A minibinder and a PIN family toxin, step by step

Our starting design is a 75-residue minibinder that lays two helices across its target, a putative PIN family toxin component of a Clostridiaceae toxin-antitoxin system. Every structure here is computed, and every verdict rests on prediction rather than measured affinity.

The target: MEVIVDTNILIDAIFDQLNCEDCWEILHLIRKKDITPIMSKGLLKEYIFIPSKVVINALIKTLNQKGFIDSVVEELMATLYDCYSDVCEMIINNSKIVNVSSRGKFCIEDPEDNKIINLAIDSDCPIIITKNDRHFECVYHKQIKTCTGKQIEIYNPNNFINMMRR

The starting binder: MLDDIPDSELEKIKEMIEEGDFDLDEFEALVDEALDELFKNGQNKESKKRFWERFRVILEFLIAIVEVLLEKAKK

Predicted structure:
């Protein structure tokens, strides 16, 4: 099964697992090759840079609190290293790489979400998994379909895992 | 690890951090070059393997940047 996985799934699985246990399960499905992530250049760039920005922002906040806690810093660095050296490598190796030429501007609230919709259109992949499923309601309202006319379906992590179970 | 990174690239990263540029623009350009080659030269398993081998070097640079930020924070 081919799927498009928003970067927020990766981030929550790695940095906030208690709030999204299903995010980690989605990464596990990718590792087992039960699902195949579809990847554009723009999405892959997010996978590479957003985890480092999360860690850098957390370090800057620690500095601003004037209470630098070595154990928190060590944990953040270990998490970042595991993100890149294990999870990102696995995702890239198991993904299908697609060039995206579509430039539709469907969603107003977050222009970065259009990147994912355009990937779904051009890759003919109708399944988008995201924590921000409400941001993608424009897909249904505007009846946006893949390049072969498939209905695009937006899943939050819980709904996707429940669908995979039956 | 850091020993696999060319000394000239590591010194450039250190200079960027010493100037206080935390947006990583120059490092992002290196990643963009690797991504451009992946998407232009094919998306087969051999191209992904070559990309990851290059990205491992890029990853060591990224970790070095975060380590320099930590040293700056401990001053």
């Amino acid at each position: 099964m081919e799927v498009i996985v928003d970067t927020n799934i990766l981030i929550d699985a790695i940095f906030d697992q208690l709030n999204c246990e299903d995010c980690w399960e989605i990464l596990h499905l990718i590792r087992k090759k039960d699902i195949t992530p579809i990847m554009s250049k723009g999405l892959l760039k997010e996978y590479i840079f957003i985890p480092s920005k999360v860690v850098i922002n957390a370090l800057i906040k620690t500095l601003n609190q004037k209470g630098f806690i070595d154990s928190v810093v060590e944990e953040l660095m270990a998490t970042l290293y595991d993100c890149y050296s294990d999870v990102c490598e696995m995702i890239i190796n198991n993904s299908k790489i697609v060039n995206v030429s579509s430039r539709g501007k469907f969603c107003i609230e977050d222009p970065e979400d259009n990147k994912i919709i355009n990937l779904a259109i051009d890759s003919d992949c109708p399944i988008i998994i995201t924590k921000n499923d409400r941001h993608f309601e424009c897909v249904y309202h505007k009846q946006i379909k893949t390049c072969t006319g498939k209905q695009i379906e937006i899943y939050n992590p819980n709904n996707f895992i429940n669908m995979m179970r039956r | 690890m850091l020993d696999d990174i060319p000394d000239s690239e590591l010194e450039k990263i250190k200079e960027m951090i010493e100037e206080g540029d935390f947006d990583l623009d120059e490092f992002e350009a290196l990643v963009d070059e690797a991504l451009d080659e992946l998407f232009k030269n094919g998306q087969n398993k051999e191209s992904k393997k070559r990309f990851w081998e290059r990205f491992r070097v890029i990853l060591e640079f990224l970790i070095a940047i975060v380590e320099v930020l930590l040293e700056k924070a401990k001053k």

On the binder's first helix, Glu28 and Asp32 form salt bridges with target Lys45, and Asp36 with target Lys41, while Val31, Leu35 and Phe39 supply nonpolar packing. The second helix runs from target Ile92 past Tyr84 and Met77 to Phe68. Each step makes its substitutions in the best binder so far, the incumbent, and is judged against it.

We begin with Asp3 to Met, Phe27 to Ile, Trp52 to Phe and Ile63 to Phe. This variant is predicted to bind better, and becomes the incumbent. On the second helix, Phe63 keeps target Met77 and Tyr81 and adds Leu80, suggesting room for a ring. The smaller Phe52 trades target Ile92 for Ser85, while Met3 and Ile27 make no lasting contact. We can't divide the credit among the four.

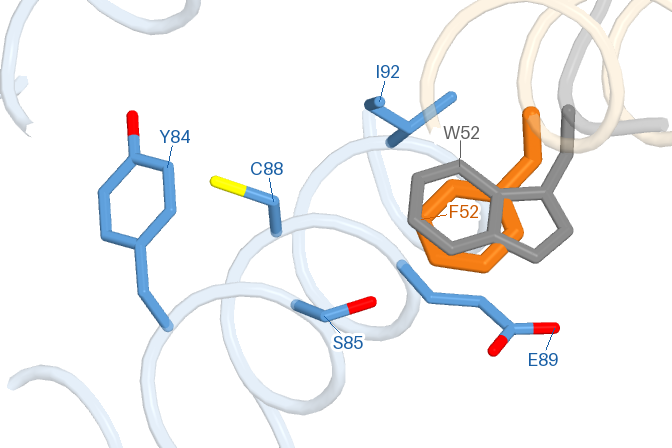
Trp52 to Phe near target Ser85, Glu89 and Ile92, with the old side chain gray, the new one orange and target residues blue. In every panel, a dashed line is a polar contact in that particular model; some don't hold up in repeat predictions, and the text doesn't count them.

Next come Leu38 to Glu and Leu70 to Ala. My read of the prediction is a large loss in affinity, with no dependable pose, so both are dropped. In the incumbent, Leu38 rests on target Ile97, and Leu70 on target Leu59, Phe68 and Val73. A charge at one greasy site and a cavity at the other could each be costly.

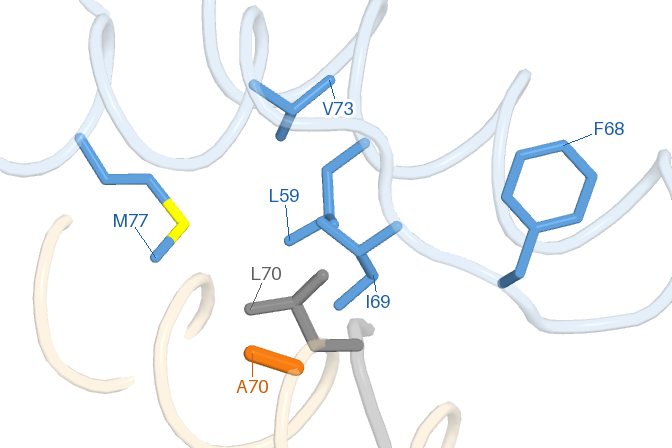
Leu70 to Ala, with target Leu59, Phe68 and Val73.

Now take Asp36 to Trp, Phe52 to Arg and Phe55 to Tyr. Predicted binding is far weaker than the incumbent's, and the model cannot place the variant reliably. Tryptophan cannot replace the salt bridge to target Lys41. Arginine removes a ring from target Ser85 and Glu89, and tyrosine brings a hydroxyl to a nonpolar contact with target Ile48 and Cys88. Any of these might be responsible.

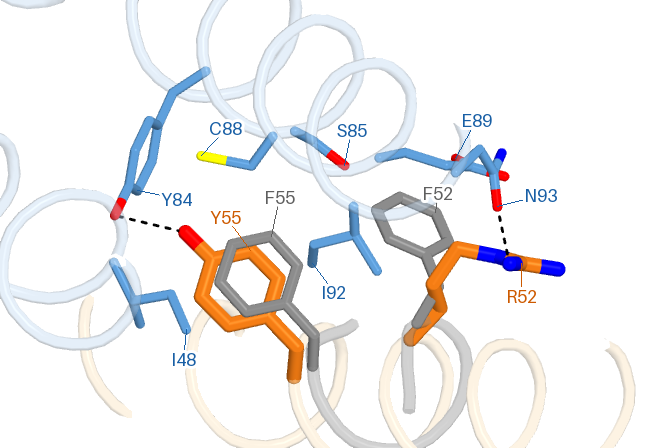
Phe55 to Tyr and Phe52 to Arg, with target Ile48, Cys88, Glu89 and Ile92.

With Phe51 to His and Leu59 to Phe, both on the second helix, predicted binding goes down, and the pose becomes uncertain. Phe51 sits among target Leu44, Ile48 and Ile92, presumably poor company for polar histidine. The binder's Leu59 lies against target Ser85, where a ring may be too bulky. The incumbent stays.

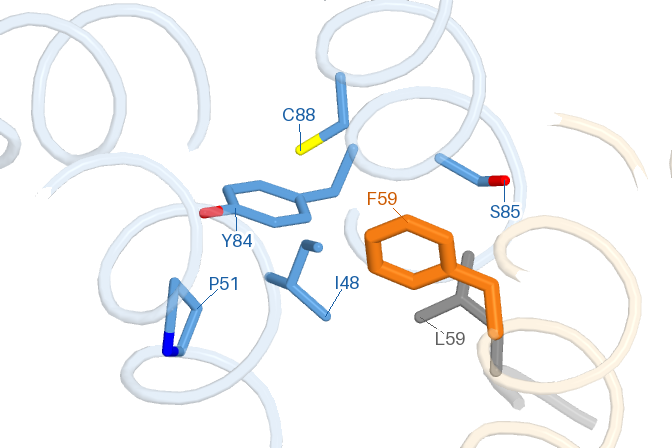
Leu59 to Phe, with target Tyr84, Ser85 and Cys88.

The variant with Asp32 to His and Leu70 to Met is predicted to bind worse, and lacks a trustworthy pose. Histidine gives up the negative charge facing target Lys45. Methionine is still nonpolar, but its flexible, unbranched chain may fit target Leu59, Phe68 and Val73 less snugly. Neither is kept.

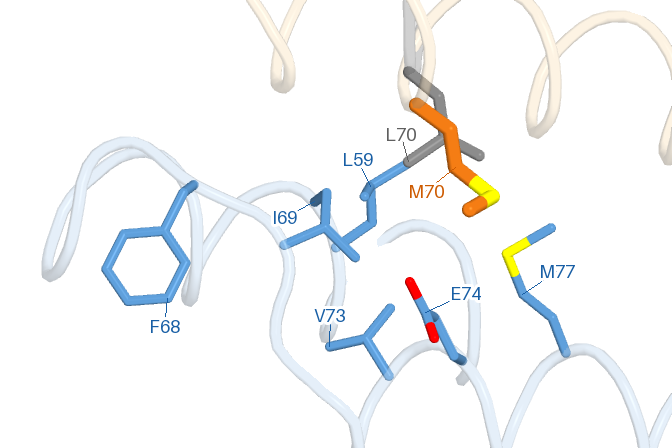
Leu70 to Met, with target Leu59, Phe68, Val73 and Met77.

Here's my read on Met1 to Ser, Glu28 to Ser and Val66 to Leu: probably a gain in modelled affinity, and all three carry forward. On the second helix, Leu66 keeps target Val55 and Met77 and also reaches Ser52 and Ile56, plausibly filling space that valine leaves open. Ser28 replaces a salt bridge to target Lys45 with a hydrogen bond, so that particular charge seems dispensable. Ser1, at the chain's tip, has no persistent contact.

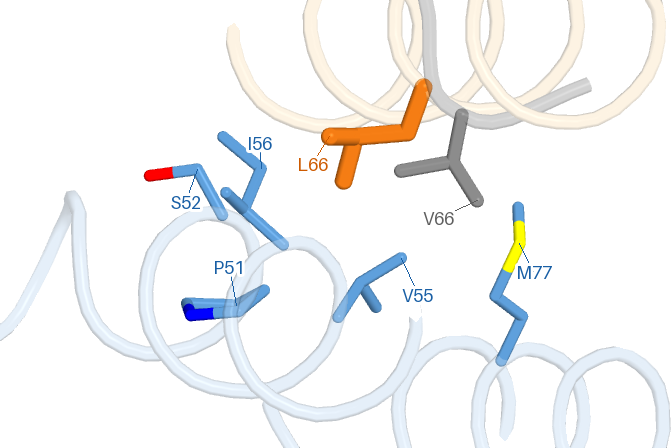
Val66 to Leu, with target Ser52, Val55, Ile56 and Met77.

Consider Asp32 to Asn with Leu62 to Phe. Computed binding is weaker than the incumbent's, so we set them aside. Asn32 hydrogen-bonds to target Lys45 but cannot form a salt bridge, and with serine at 28, neither position now offers that lysine a charge. Phe62 touches target Phe49, as leucine does, while the binder's Phe63 loses target Pro51 and its Leu66 loses target Ser52. The ring may be nudging its neighbors away.

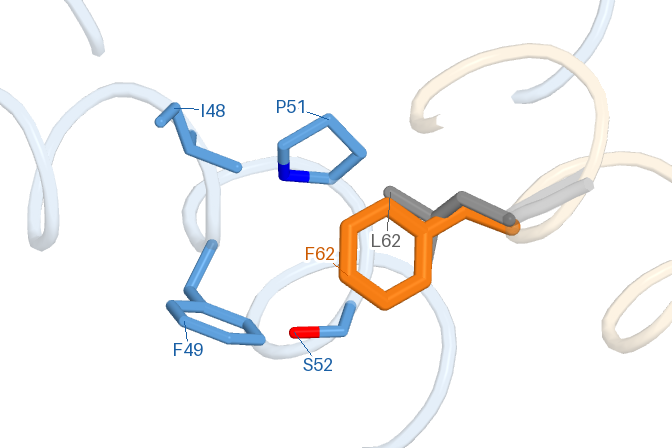
Leu62 to Phe, with target Phe49, Pro51 and Ser52.

What happens with Phe22 to Leu and Leu70 to Ile? Predicted binding goes up, giving us a new incumbent. Position 22, on the first helix, stays clear of the target either way. Ile70 keeps target Val73 and Met77 and exchanges Ile69 and Glu74 for Val55 and Leu59, a more uniformly nonpolar setting. Alongside the alanine and methionine variants, this suggests a preference for a sizeable branched side chain, though position 70 never changes alone.

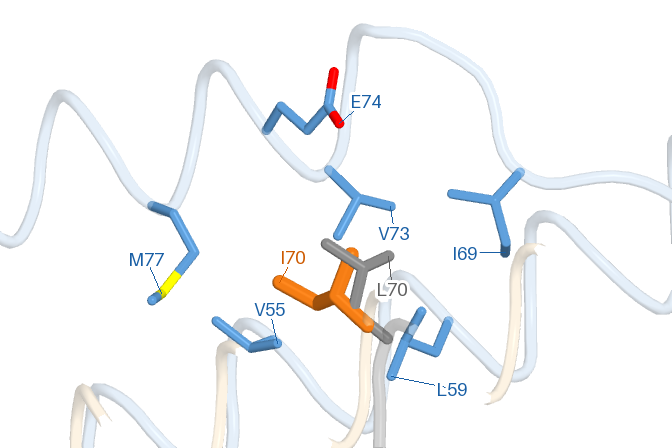
Leu70 to Ile, with target Val55, Leu59, Val73 and Met77.

The variant combining Leu10 to Asn, Leu35 to Met, Lys48 to Glu and Phe51 to Tyr is predicted to bind far worse. It has no credible pose and is discarded. Leu35 normally nestles among target Lys41, Leu44, Lys45 and Ile48, a fit methionine may disturb. The binder's Lys48 hydrogen-bonds to the target backbone at Ile92, Asn93 and Ser95, and glutamate cannot donate such bonds. Tyr51 adds polarity beside target Leu44 and Ile92. Leu10 has no regular target contact to lose.

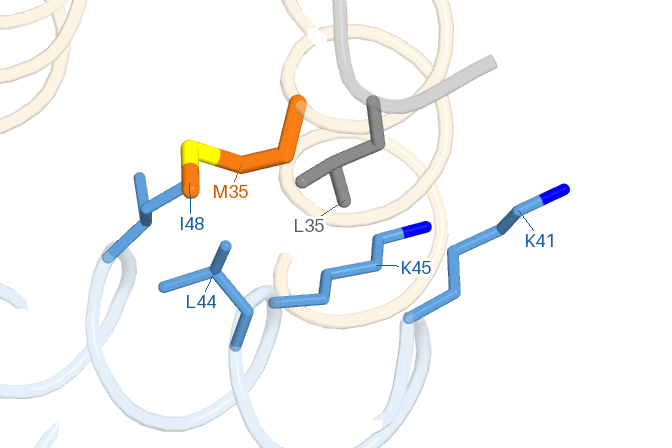
Leu35 to Met, overlaid on the earlier design's pose, with target Lys41, Leu44, Lys45 and Ile48.

For Ile13 to Lys and Ser47 to Asn, one on each helix, the prediction is a gain in affinity, and both stay. Neither position touches the target consistently, before or after, so their contacts don't explain it. Elsewhere, the binder's Lys74 gains a salt bridge to target Asp70, and its Glu71 no longer sits close to the like charge of target Glu74. The benefit may be indirect.

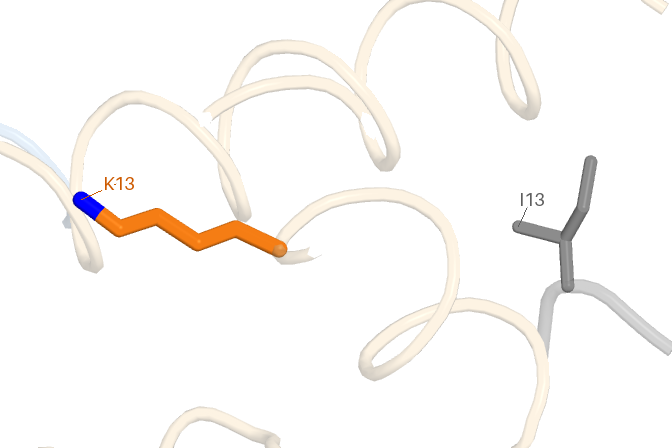
Ile13 to Lys, with the old binder overlaid on the new pose and no target residue near enough to draw.

We turn to Ile27 to Val and Leu38 to Phe, both on the first helix. Modelled binding is stronger, and this variant takes over. Val27 still meets target Phe49. Where leucine touches only target Ile97, Phe38 also reaches Leu44 and Ile92. Recalling the glutamate variant, I infer that this site favors nonpolar bulk. The binder's Lys14 and Ile17 also gain contact with target Ile60, and Lys14 hydrogen-bonds to target Asn64.

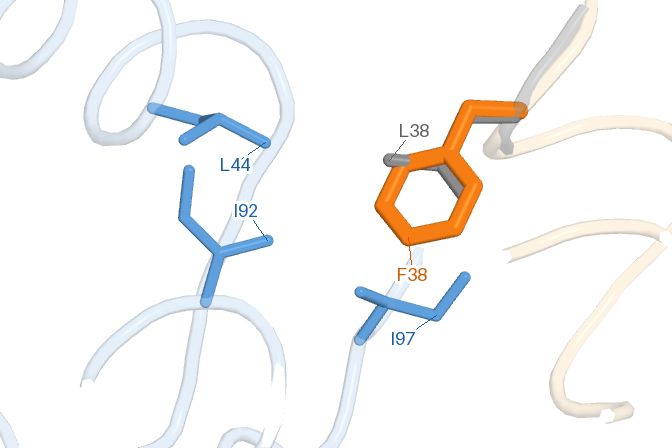
Leu38 to Phe, with target Leu44, Ile92 and Ile97.

With Gln43 to Thr and Glu71 to Leu, expected binding falls, and the incumbent holds. From the loop between the helices, Gln43 hydrogen-bonds to the target backbone at Ser95 and Ile97, whereas the shorter threonine reaches only Ile97. Leu71 makes new contact with target Asp70 and Val73, but the binder's Lys14 loses target Ile60 and Asn64.

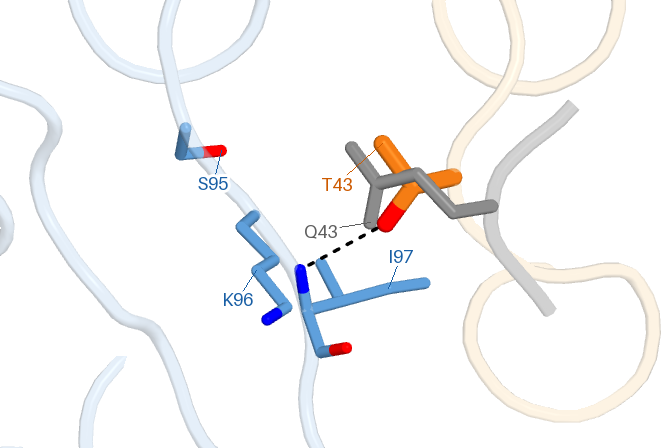
Gln43 to Thr, with target Ser95, Lys96 and Ile97.

The variant pairing Leu62 to Val with Glu71 to Leu is predicted to bind worse, and is not kept. Leu62 lies against target Phe49 and Pro51, while valine only grazes target Ile48. With the phenylalanine variant in mind, leucine may be the size that fits. Leu71 again finds target Asp70 and Val73, but the pose shifts, and the binder's Lys14 and Ile17 leave target Ile60.

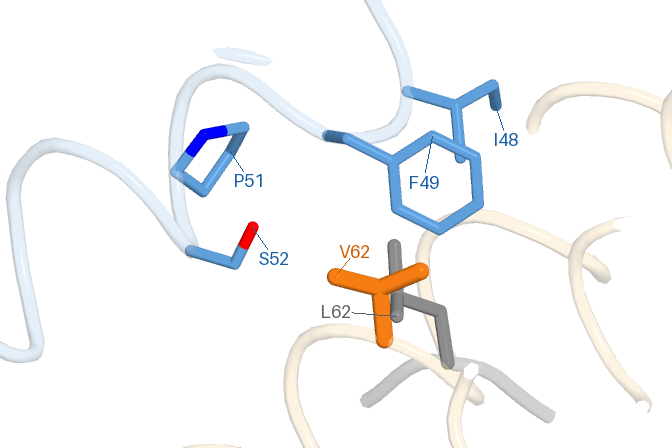
Leu62 to Val, with target Ile48, Phe49 and Pro51.

My read on Leu35 to Arg, Phe39 to Ser and Leu69 to Trp is a steep predicted loss, with no convincing pose, so the incumbent remains. Arg35 would bring positive charge between target Lys41 and Lys45. Serine removes the ring that spans target Met39 to Lys41, Leu44, and Ile97 to Asn99. Tryptophan may overcrowd target Ile56 and Leu59. Each is a plausible cause.

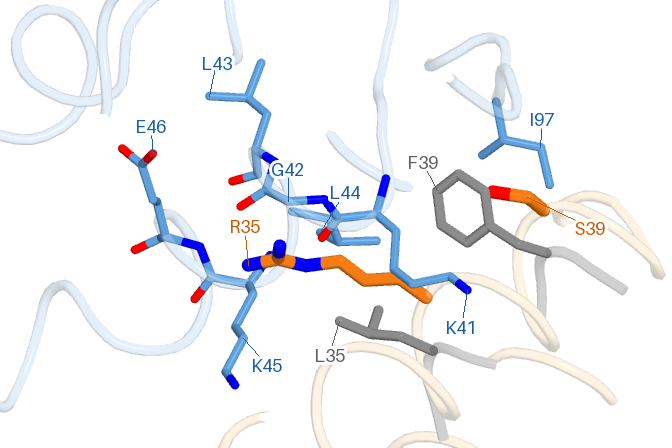
Phe39 to Ser and Leu35 to Arg, overlaid on the earlier design's pose, with target Lys41, Leu44, Lys45 and Ile97.

Now for Glu67 to Leu with Glu71 to Leu, late in the second helix. Computed binding is weaker than the incumbent's, and both are rejected. Leu67 keeps target Met77 and adds Glu74, but cannot make glutamate's hydrogen bond to target Tyr81. Leu71 meets target Asp70 and Val73, the pose moves, and the binder's Lys14 loses its contacts. Extra nonpolar surface beside the target's acids seems a poor trade.

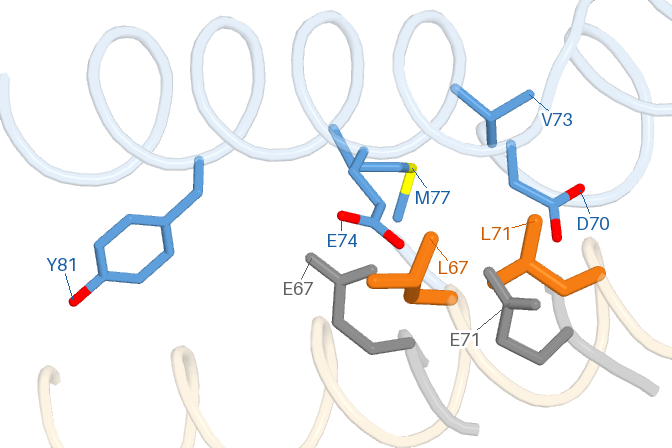
Glu67 to Leu and Glu71 to Leu, with target Asp70, Val73, Glu74, Met77 and Tyr81.

With Val27 to Ile and Glu67 to Leu, predicted binding drops, and we keep the incumbent. Either residue at 27 touches target Phe49. Leu67 retains target Met77 but again forfeits the bond to Tyr81, which may be the cost shared by both Leu67 variants. The binder's Lys14 and Ile17 also slip off target Ile60.

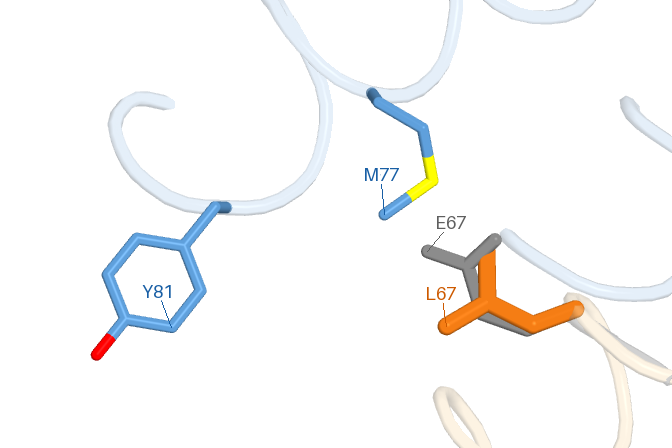
Glu67 to Leu, with target Met77 and Tyr81.

The variant with Leu2 to Asn and Leu24 to Met is predicted to bind about as well, so the incumbent stands. In the binder's opening loop, Asn2 gives up leucine's contact with target Lys66 and Gly67. Met24 settles against target Phe49, which leucine merely brushes. These effects may cancel, or both may be small.

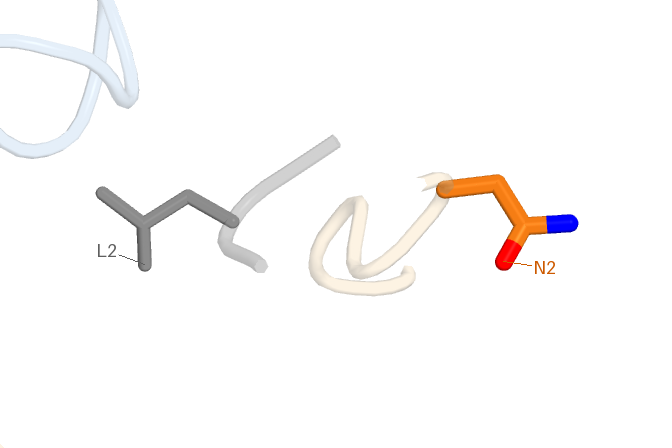
Leu2 to Asn, with the old binder overlaid on the new pose and no target residue close enough to show.

The best design overall is therefore the one that gained Val27 and Phe38. It has a confidently modelled interface and is predicted to bind far better than the start.

Its sequence: SLMDIPDSELEKKKEMIEEGDLDLDEVSALVDEALDEFFKNGQNKENKKRFFERFRVILEFLFAILEVLIEKAKK

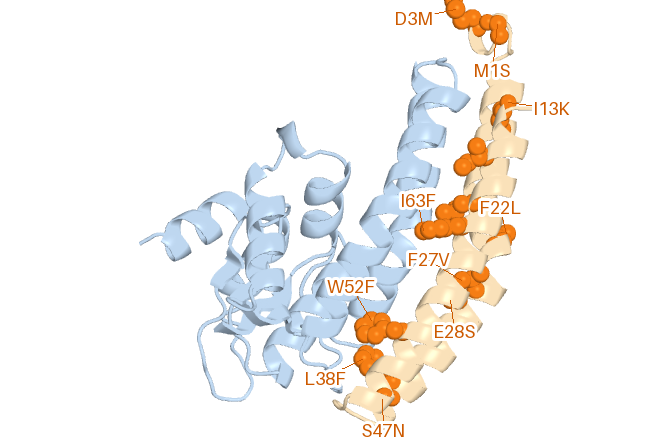
The whole final complex, with the target pale blue, the binder pale orange and side chains that differ from the start as orange spheres.

So what does this target want? Because substitutions came in groups, these are inferences. The predictions favor a nonpolar core, with the binder's Leu35 and phenylalanines at 38, 39, 51, 52 and 55 covering target Leu44, Ile48, Ile92 and Ile97. Farther along, they favor Phe63 against target Leu80 and Tyr81, leucines at 62, 66 and 69, and Ile70 among target Val55, Val73 and Met77.

Around that core, they favor matched polar partners: the binder's Asp32 and Asp36 for target Lys45 and Lys41, Gln43 and Lys48 for the target backbone from Asn93 to Ile97, and Glu67 for target Tyr81. The binder's Lys14 and Ile17 add a foothold at target Ile60. They disfavor putting charged or polar groups into the core, shrinking or overfilling its side chains, neutralizing Asp32, and replacing Glu67 or Glu71 with leucine, even where that adds contact.